Engineer: How does a binder grip a helix that offers small alanines and greasy side chains, bordered by a histidine, charged groups and the exposed backbone of a loop? That is the problem at this site on a response regulator receiver domain-containing protein from Actinomycetes.

The target sequence is: MELRCLIVDDSPHFLAAARGLLEREGMRVVAVASNGDDAVRLVVELGPDVTLVDIDLGQESGFDVVRRLTSETGLAPATVIVVSTHAEEDYADRISASRVAGFLPKTRLSVPAIRDVLGLTA

The starting minibinder, 90 residues long, is: MSRRERREAINELKTILQLFARLSAPDERVARYYVRELSKRTGYKGVRRVGKRMLRNIPFNTPFLKKFKSYIEDALEEYEKLLGGGDDEN

Analyst: It has to match shape while giving any buried polar groups a partner. All the structures and binding outcomes here are computed predictions, and none comes from an assay.

Engineer: Each round is compared with the current lead, initially the starting design. What does Y71F, in the binder's fourth helix, do?

Analyst: Predicted affinity stays about the same. Phenylalanine rests against target Ala16 just as tyrosine does, so the hydroxyl seems to add little. The substitution is not kept.

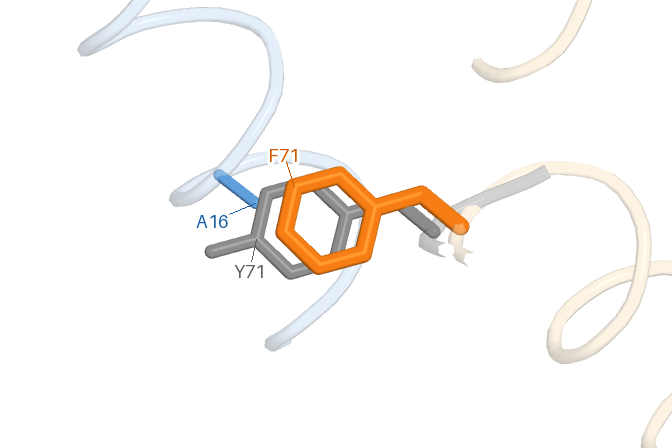
Y71F beside target Ala16, with the old side chain gray, the new one orange and the target's residues blue. Dashes in these pictures mark polar contacts in a single prediction; only those that persist from model to model count as bonds in the text.

Engineer: What about D74L, on the same helix?

Analyst: Modelled binding is essentially unchanged. Binder Asp74 only grazes target His13, while leucine packs against it, but the added contact brings no evident benefit. Aspartate stays.

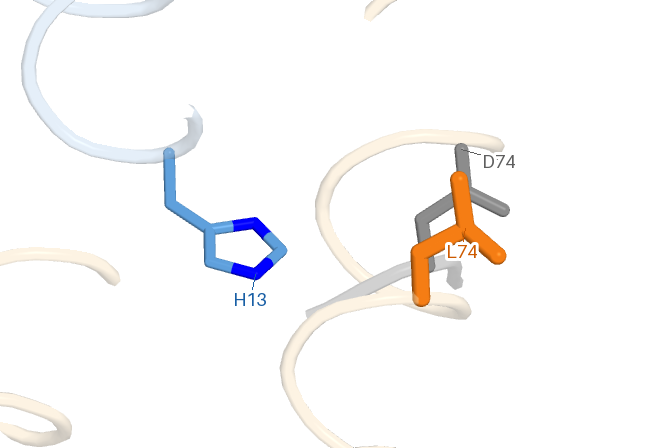
D74L shown with target His13.

Engineer: And R22D, in the binder's first helix?

Analyst: That is predicted to bind far more weakly. Binder Arg22 lies against target Leu21, hydrogen-bonds to the backbone of target Thr107 and Leu109, and uses its own backbone to bond with target Arg24. The variant has no reliable pose, but a short, negative aspartate presumably cannot replace arginine's reach or its hydrogen-bond donors.

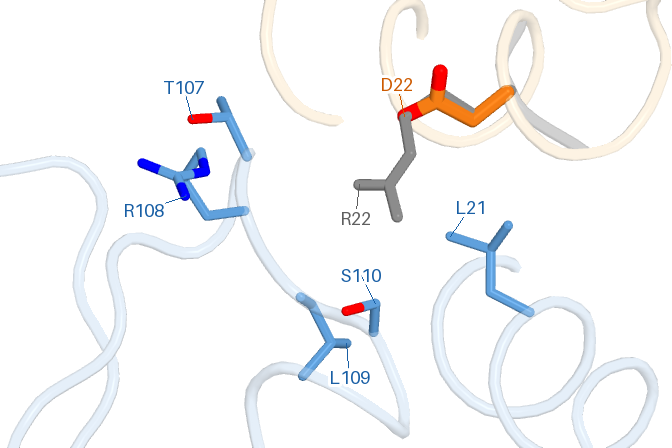
R22D laid onto the earlier design's pose, with target Leu21 and Thr107 through Ser110.

Engineer: How does L19S, a turn earlier, fare?

Analyst: Predicted affinity falls sharply. Binder Leu19 sits among target Phe14, Ala17, Leu21 and Thr107, a largely nonpolar patch. The serine variant cannot be placed with confidence; a small polar side chain probably leaves that patch poorly filled.

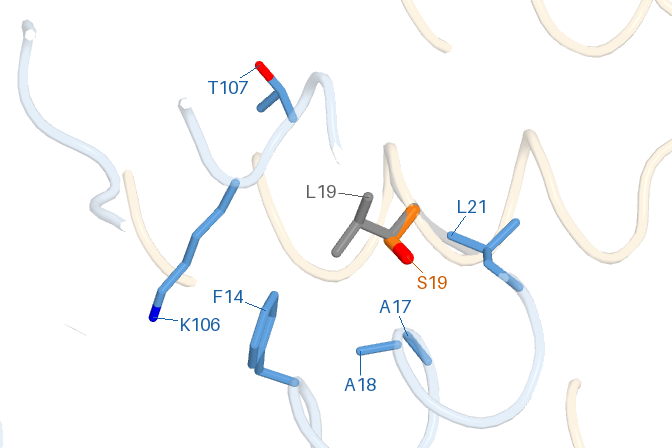
L19S superimposed on the earlier pose, near target Phe14, Ala17, Leu21 and Thr107.

Engineer: What happens next door with F20V?

Analyst: It is predicted to weaken binding. Binder Phe20 covers target Ala17, and with valine the docking becomes uncertain. Valine is shorter and less comfortable in a helix, and either property could contribute.

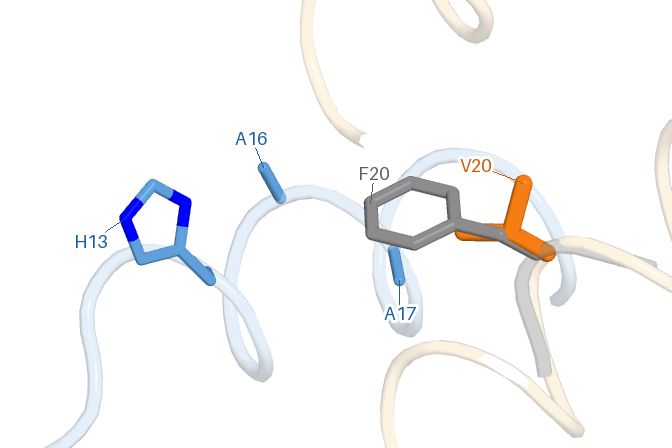
F20V with target His13, Ala16 and Ala17.

Engineer: And L23Y, at the end of that helix?

Analyst: The modelled interface deteriorates badly. Binder Leu23 fits against target Gly20 and Leu21, and its backbone bonds to target Arg24. No dependable pose emerges for tyrosine. Glycine lets a neighboring helix approach closely, so my inference is that the large ring lacks room.

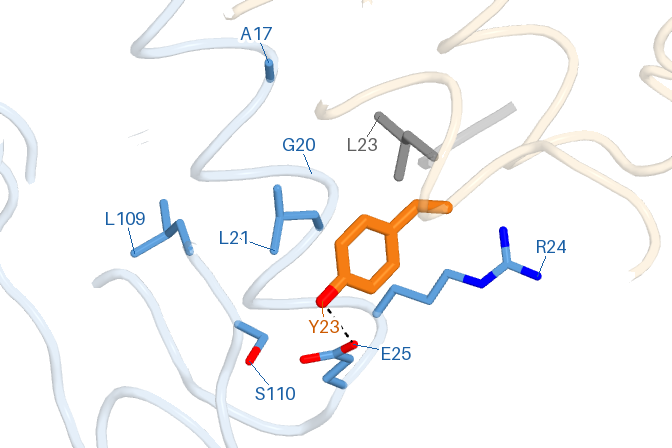
L23Y among target Ala17, Gly20, Leu21 and Arg24.

Engineer: Suppose T15A, I16Q and L19F enter the first helix together?

Analyst: The combination is computed to be highly unfavorable. In the current lead, binder Thr15 meets target Thr85, Lys106 and Thr107, binder Ile16 meets target His13, and binder Leu19 fills the nonpolar patch. The variant's contacts are too uncertain to read. Lost packing, added polarity or an oversized ring could each hurt, and this round cannot separate them.

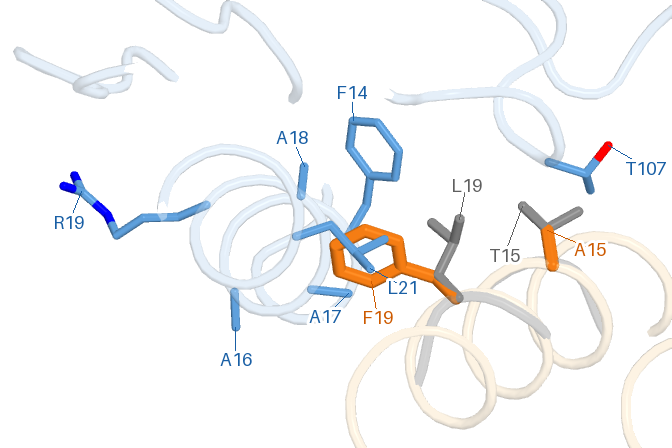
L19F and T15A laid onto the earlier pose, with target Phe14, Ala17, Leu21 and Thr107.

Engineer: Back on the fourth helix, what does Y71D do?

Analyst: It is predicted to bind far more tightly, and it becomes the current lead. Binder Tyr71 packs against target Ala16, whereas Asp71 only brushes target His13, so the contacts do not explain the gain. Since phenylalanine behaves like tyrosine, shedding the ring or adding a negative charge may be what helps.

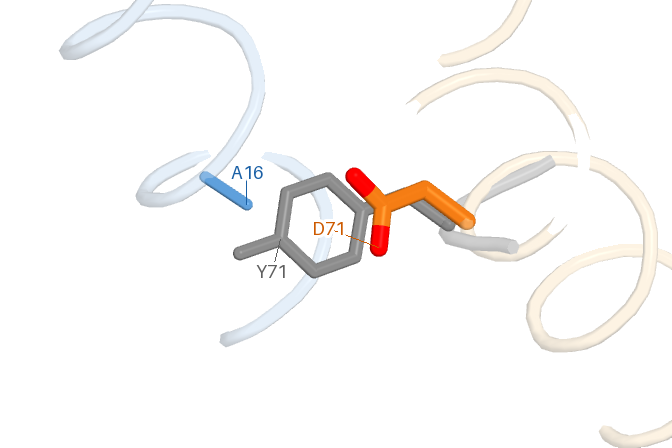
Y71D next to target Ala16.

Engineer: With that carried forward, how about A75G, one turn along?

Analyst: Predicted affinity falls. Binder Ala75 presses its methyl group against target His13, which glycine hardly reaches. Binder Leu23 also loses a contact it has with target Ala17 in the current lead. The methyl probably supplies both packing and helix stability, and alanine is retained.

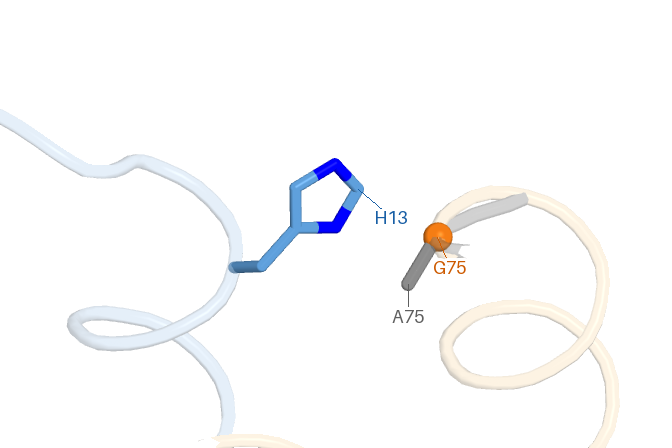
A75G beside target His13.

Engineer: What comes of E8D, early in the first helix?

Analyst: There is no appreciable change in predicted binding. Binder Asp8 gains a hydrogen bond to target His86 but, like the glutamate, sits near the negative charge of target Asp56. Shortening the side chain apparently leaves that repulsion in place, and the current lead stands.

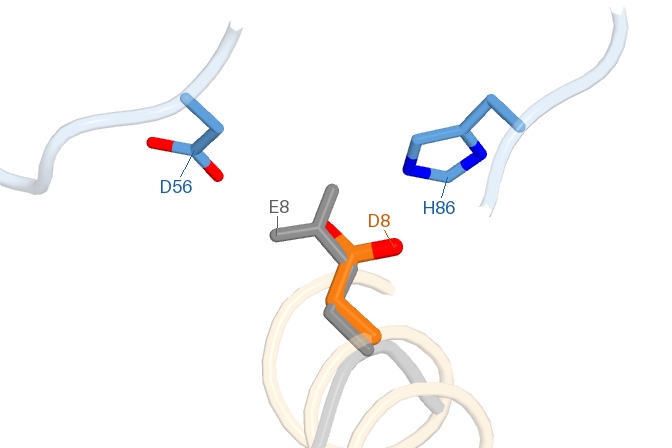
E8D with target Asp56 and His86.

Engineer: And N11D, a turn further on?

Analyst: This is computed to be about neutral, and it is not kept. Asparagine and aspartate both just skim target Thr85, which suggests the position is too peripheral for this change of charge to matter.

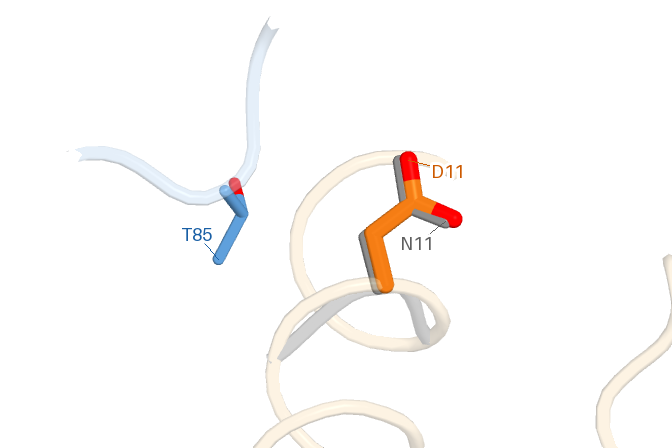
N11D near target Thr85.

Engineer: What does L23A do at the end of the first helix?

Analyst: The modelled interface improves, making this the current lead, with Y71D retained. Binder Ala23 gives up leucine's contacts with target Ala17 and Gly20 but keeps target Leu21 and the backbone bond to target Arg24. Its neighbors adjust too. Binder Arg22 gains a salt bridge with target Glu25, the backbone of binder Ala25 bonds to target Arg24, and binder Leu19 trades target Leu21 for Ala18. Binder Glu8 is also no longer close to target Asp56. A small side chain plausibly lets the helix settle better, which would fit the result with tyrosine.

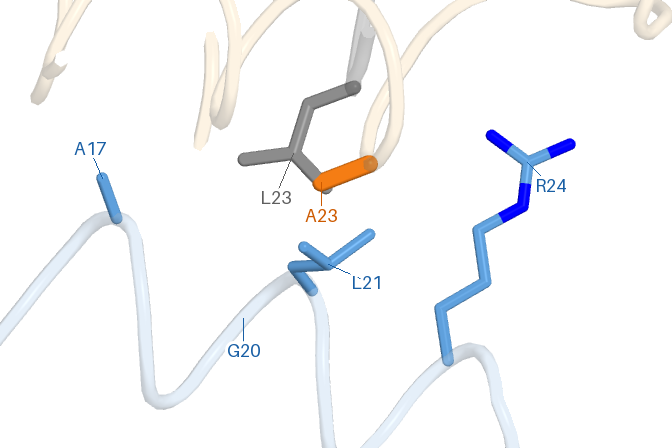
L23A with target Ala17, Gly20, Leu21 and Arg24.

Engineer: How do L19N, R22M and D71E fare together, across both helices?

Analyst: They are predicted to weaken binding greatly, and no trustworthy pose remains. Asparagine puts a polar amide where binder Leu19 meets target Phe14, Ala17 and Ala18. Methionine cannot reproduce the salt bridge or side-chain hydrogen bonds of binder Arg22. Glutamate lengthens binder Asp71, which now lightly touches target Ala16. Earlier rounds make the first two the likelier causes, though none is isolated.

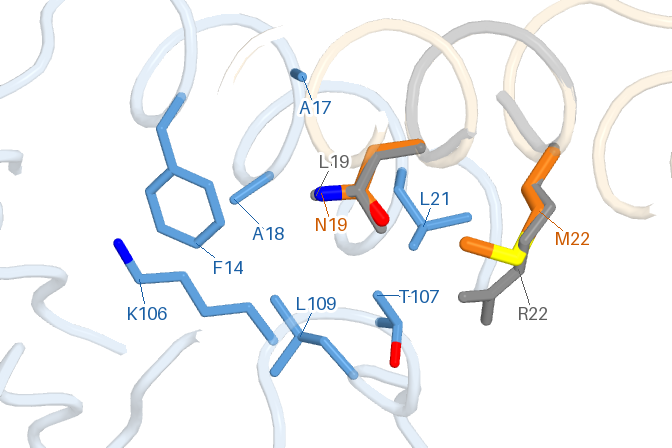
L19N and R22M overlaid on the earlier pose, with target Phe14, Ala17, Ala18, Leu21, Thr107 and Leu109.

Engineer: What about A75S, in the fourth helix?

Analyst: Predicted affinity holds roughly level. Serine preserves alanine's packing against target His13 and adds a hydrogen bond to it. That bond may only repay the cost of taking the hydroxyl out of water. The current lead keeps alanine.

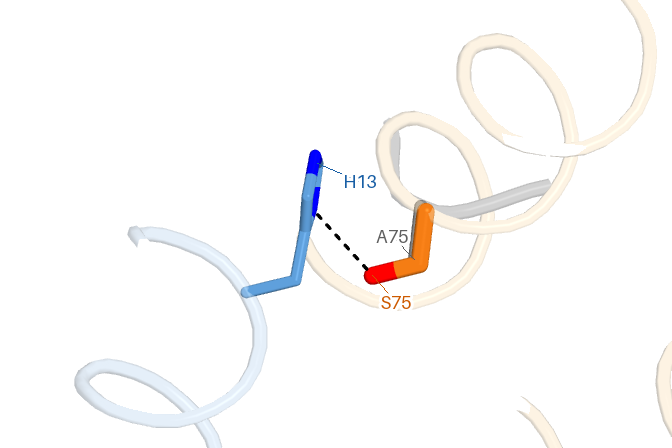
A75S alongside target His13.

Engineer: And A75Q at the same position?

Analyst: That variant is predicted to bind much more weakly. Glutamine still lies against target His13, so the contacts alone give no reason. With serine tolerated and glycine unfavorable, I infer a space suited to a small side chain, which glutamine crowds.

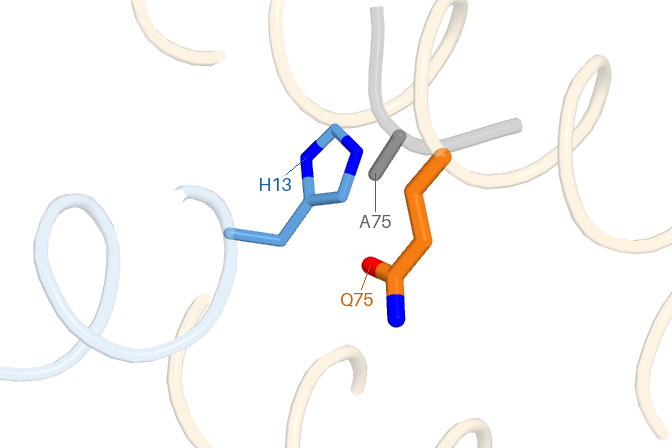
A75Q shown with target His13.

Engineer: What if L19M and D71V are combined with P26W, in the loop after the first helix?

Analyst: The modelled interface deteriorates severely. Binder Met19 keeps leucine's partners, target Phe14, Ala17 and Ala18. Binder Trp26, like the proline, scarcely reaches target Arg24, while binder Val71 makes fuller contact with target Ala16 than aspartate does. However, binder Arg22 loses its salt bridge to target Glu25. That loss or the removal of binder Asp71 may matter, but no single substitution can be blamed.

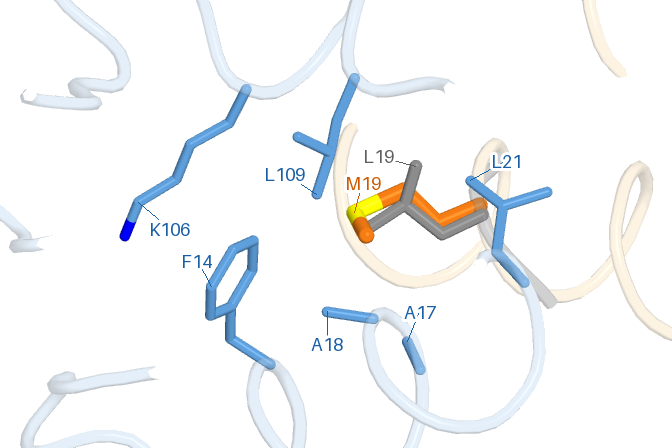
L19M amid target Phe14, Ala17, Ala18 and Leu21.

Engineer: How does R22L do alone, in the first helix?

Analyst: It is computed to be unfavorable. Leucine maintains the packing against target Leu21 but loses the salt bridge to target Glu25 and the hydrogen bonds to target Arg24, Thr107 and Leu109. Nonpolar contact seems to do only part of arginine's job.

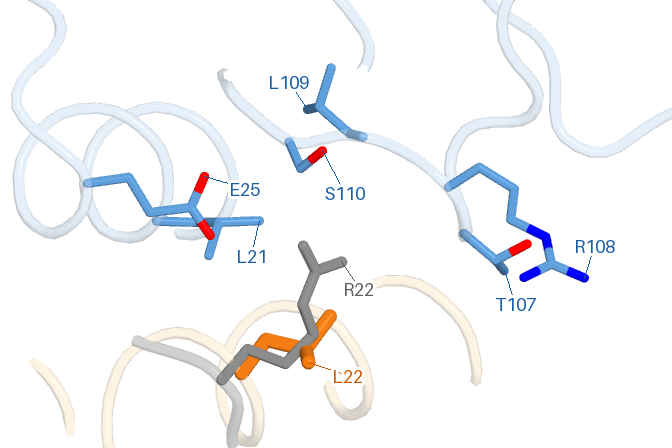
R22L with target Leu21, Glu25, Thr107 and Leu109.

Engineer: And T15V in the first helix, together with F68V and E78D in the fourth?

Analyst: Predicted affinity rises, and all three enter the current lead. Binder Val15 keeps threonine's contact with target Lys106 but drops target Thr107. Binder Phe68 rests on target Gly20, whereas Val68 has no consistent target partner, and binder Phe64 now meets target Gly20 and Arg24. Binder Asp78 packs against target His13 and makes a hydrogen bond to it that Glu78 lacks in the preceding lead. Binder Asp71 also settles against target Ala16. The fourth helix may fit better, but the credit belongs to the set.

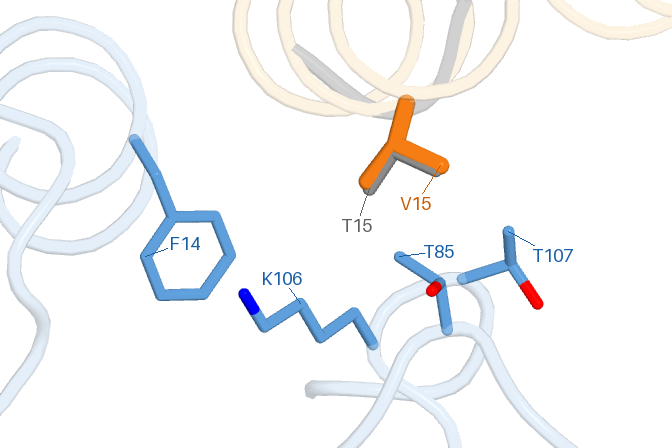
T15V with target Phe14, Thr85, Lys106 and Thr107.

Engineer: Which design comes out best overall?

Analyst: The one carrying T15V, L23A, F68V, Y71D and E78D. It is predicted to bind far more tightly than the start, and its interface is modelled with confidence.

Its sequence is: MSRRERREAINELKVILQLFARASAPDERVARYYVRELSKRTGYKGVRRVGKRMLRNIPFNTPFLKKVKSDIEDALEDYEKLLGGGDDEN

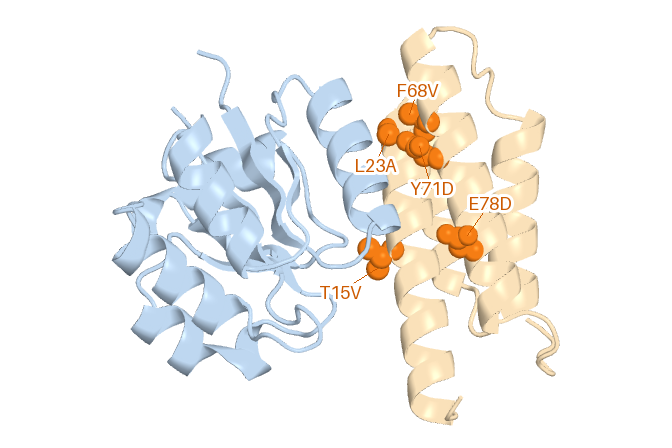
The whole final complex, with the target pale blue, the binder pale orange and the side chains that differ from the start as orange spheres.

Engineer: So what does this target want from a binder?

Analyst: On the binder's first helix, the predictions favor leucine at 19 against target Phe14, Ala17 and Ala18, flanked by the binder's nonpolar Ile16 and Phe20. They favor arginine at 22, which can lie against target Leu21 while reaching target Glu25 and the backbone of target Thr107 and Leu109. A small alanine suits position 23, with the nearby binder backbone bonding to target Arg24.

On the fourth helix, they favor alanine or serine at 75, facing target His13, and aspartate over an aromatic ring at 71. Binder Asp78 and Tyr79 also meet that histidine, and binder Phe64 covers target Gly20, though binder Val15, Val68 and Asp78 are supported only as a group.

The predictions argue against a small polar residue at binder position 19, valine at 20, losing arginine at 22, a bulky ring at 23, and glycine or glutamine at 75. An extra contact alone, as at 8 or 74, need not raise predicted affinity, so judge each side chain by how the whole interface fits around it.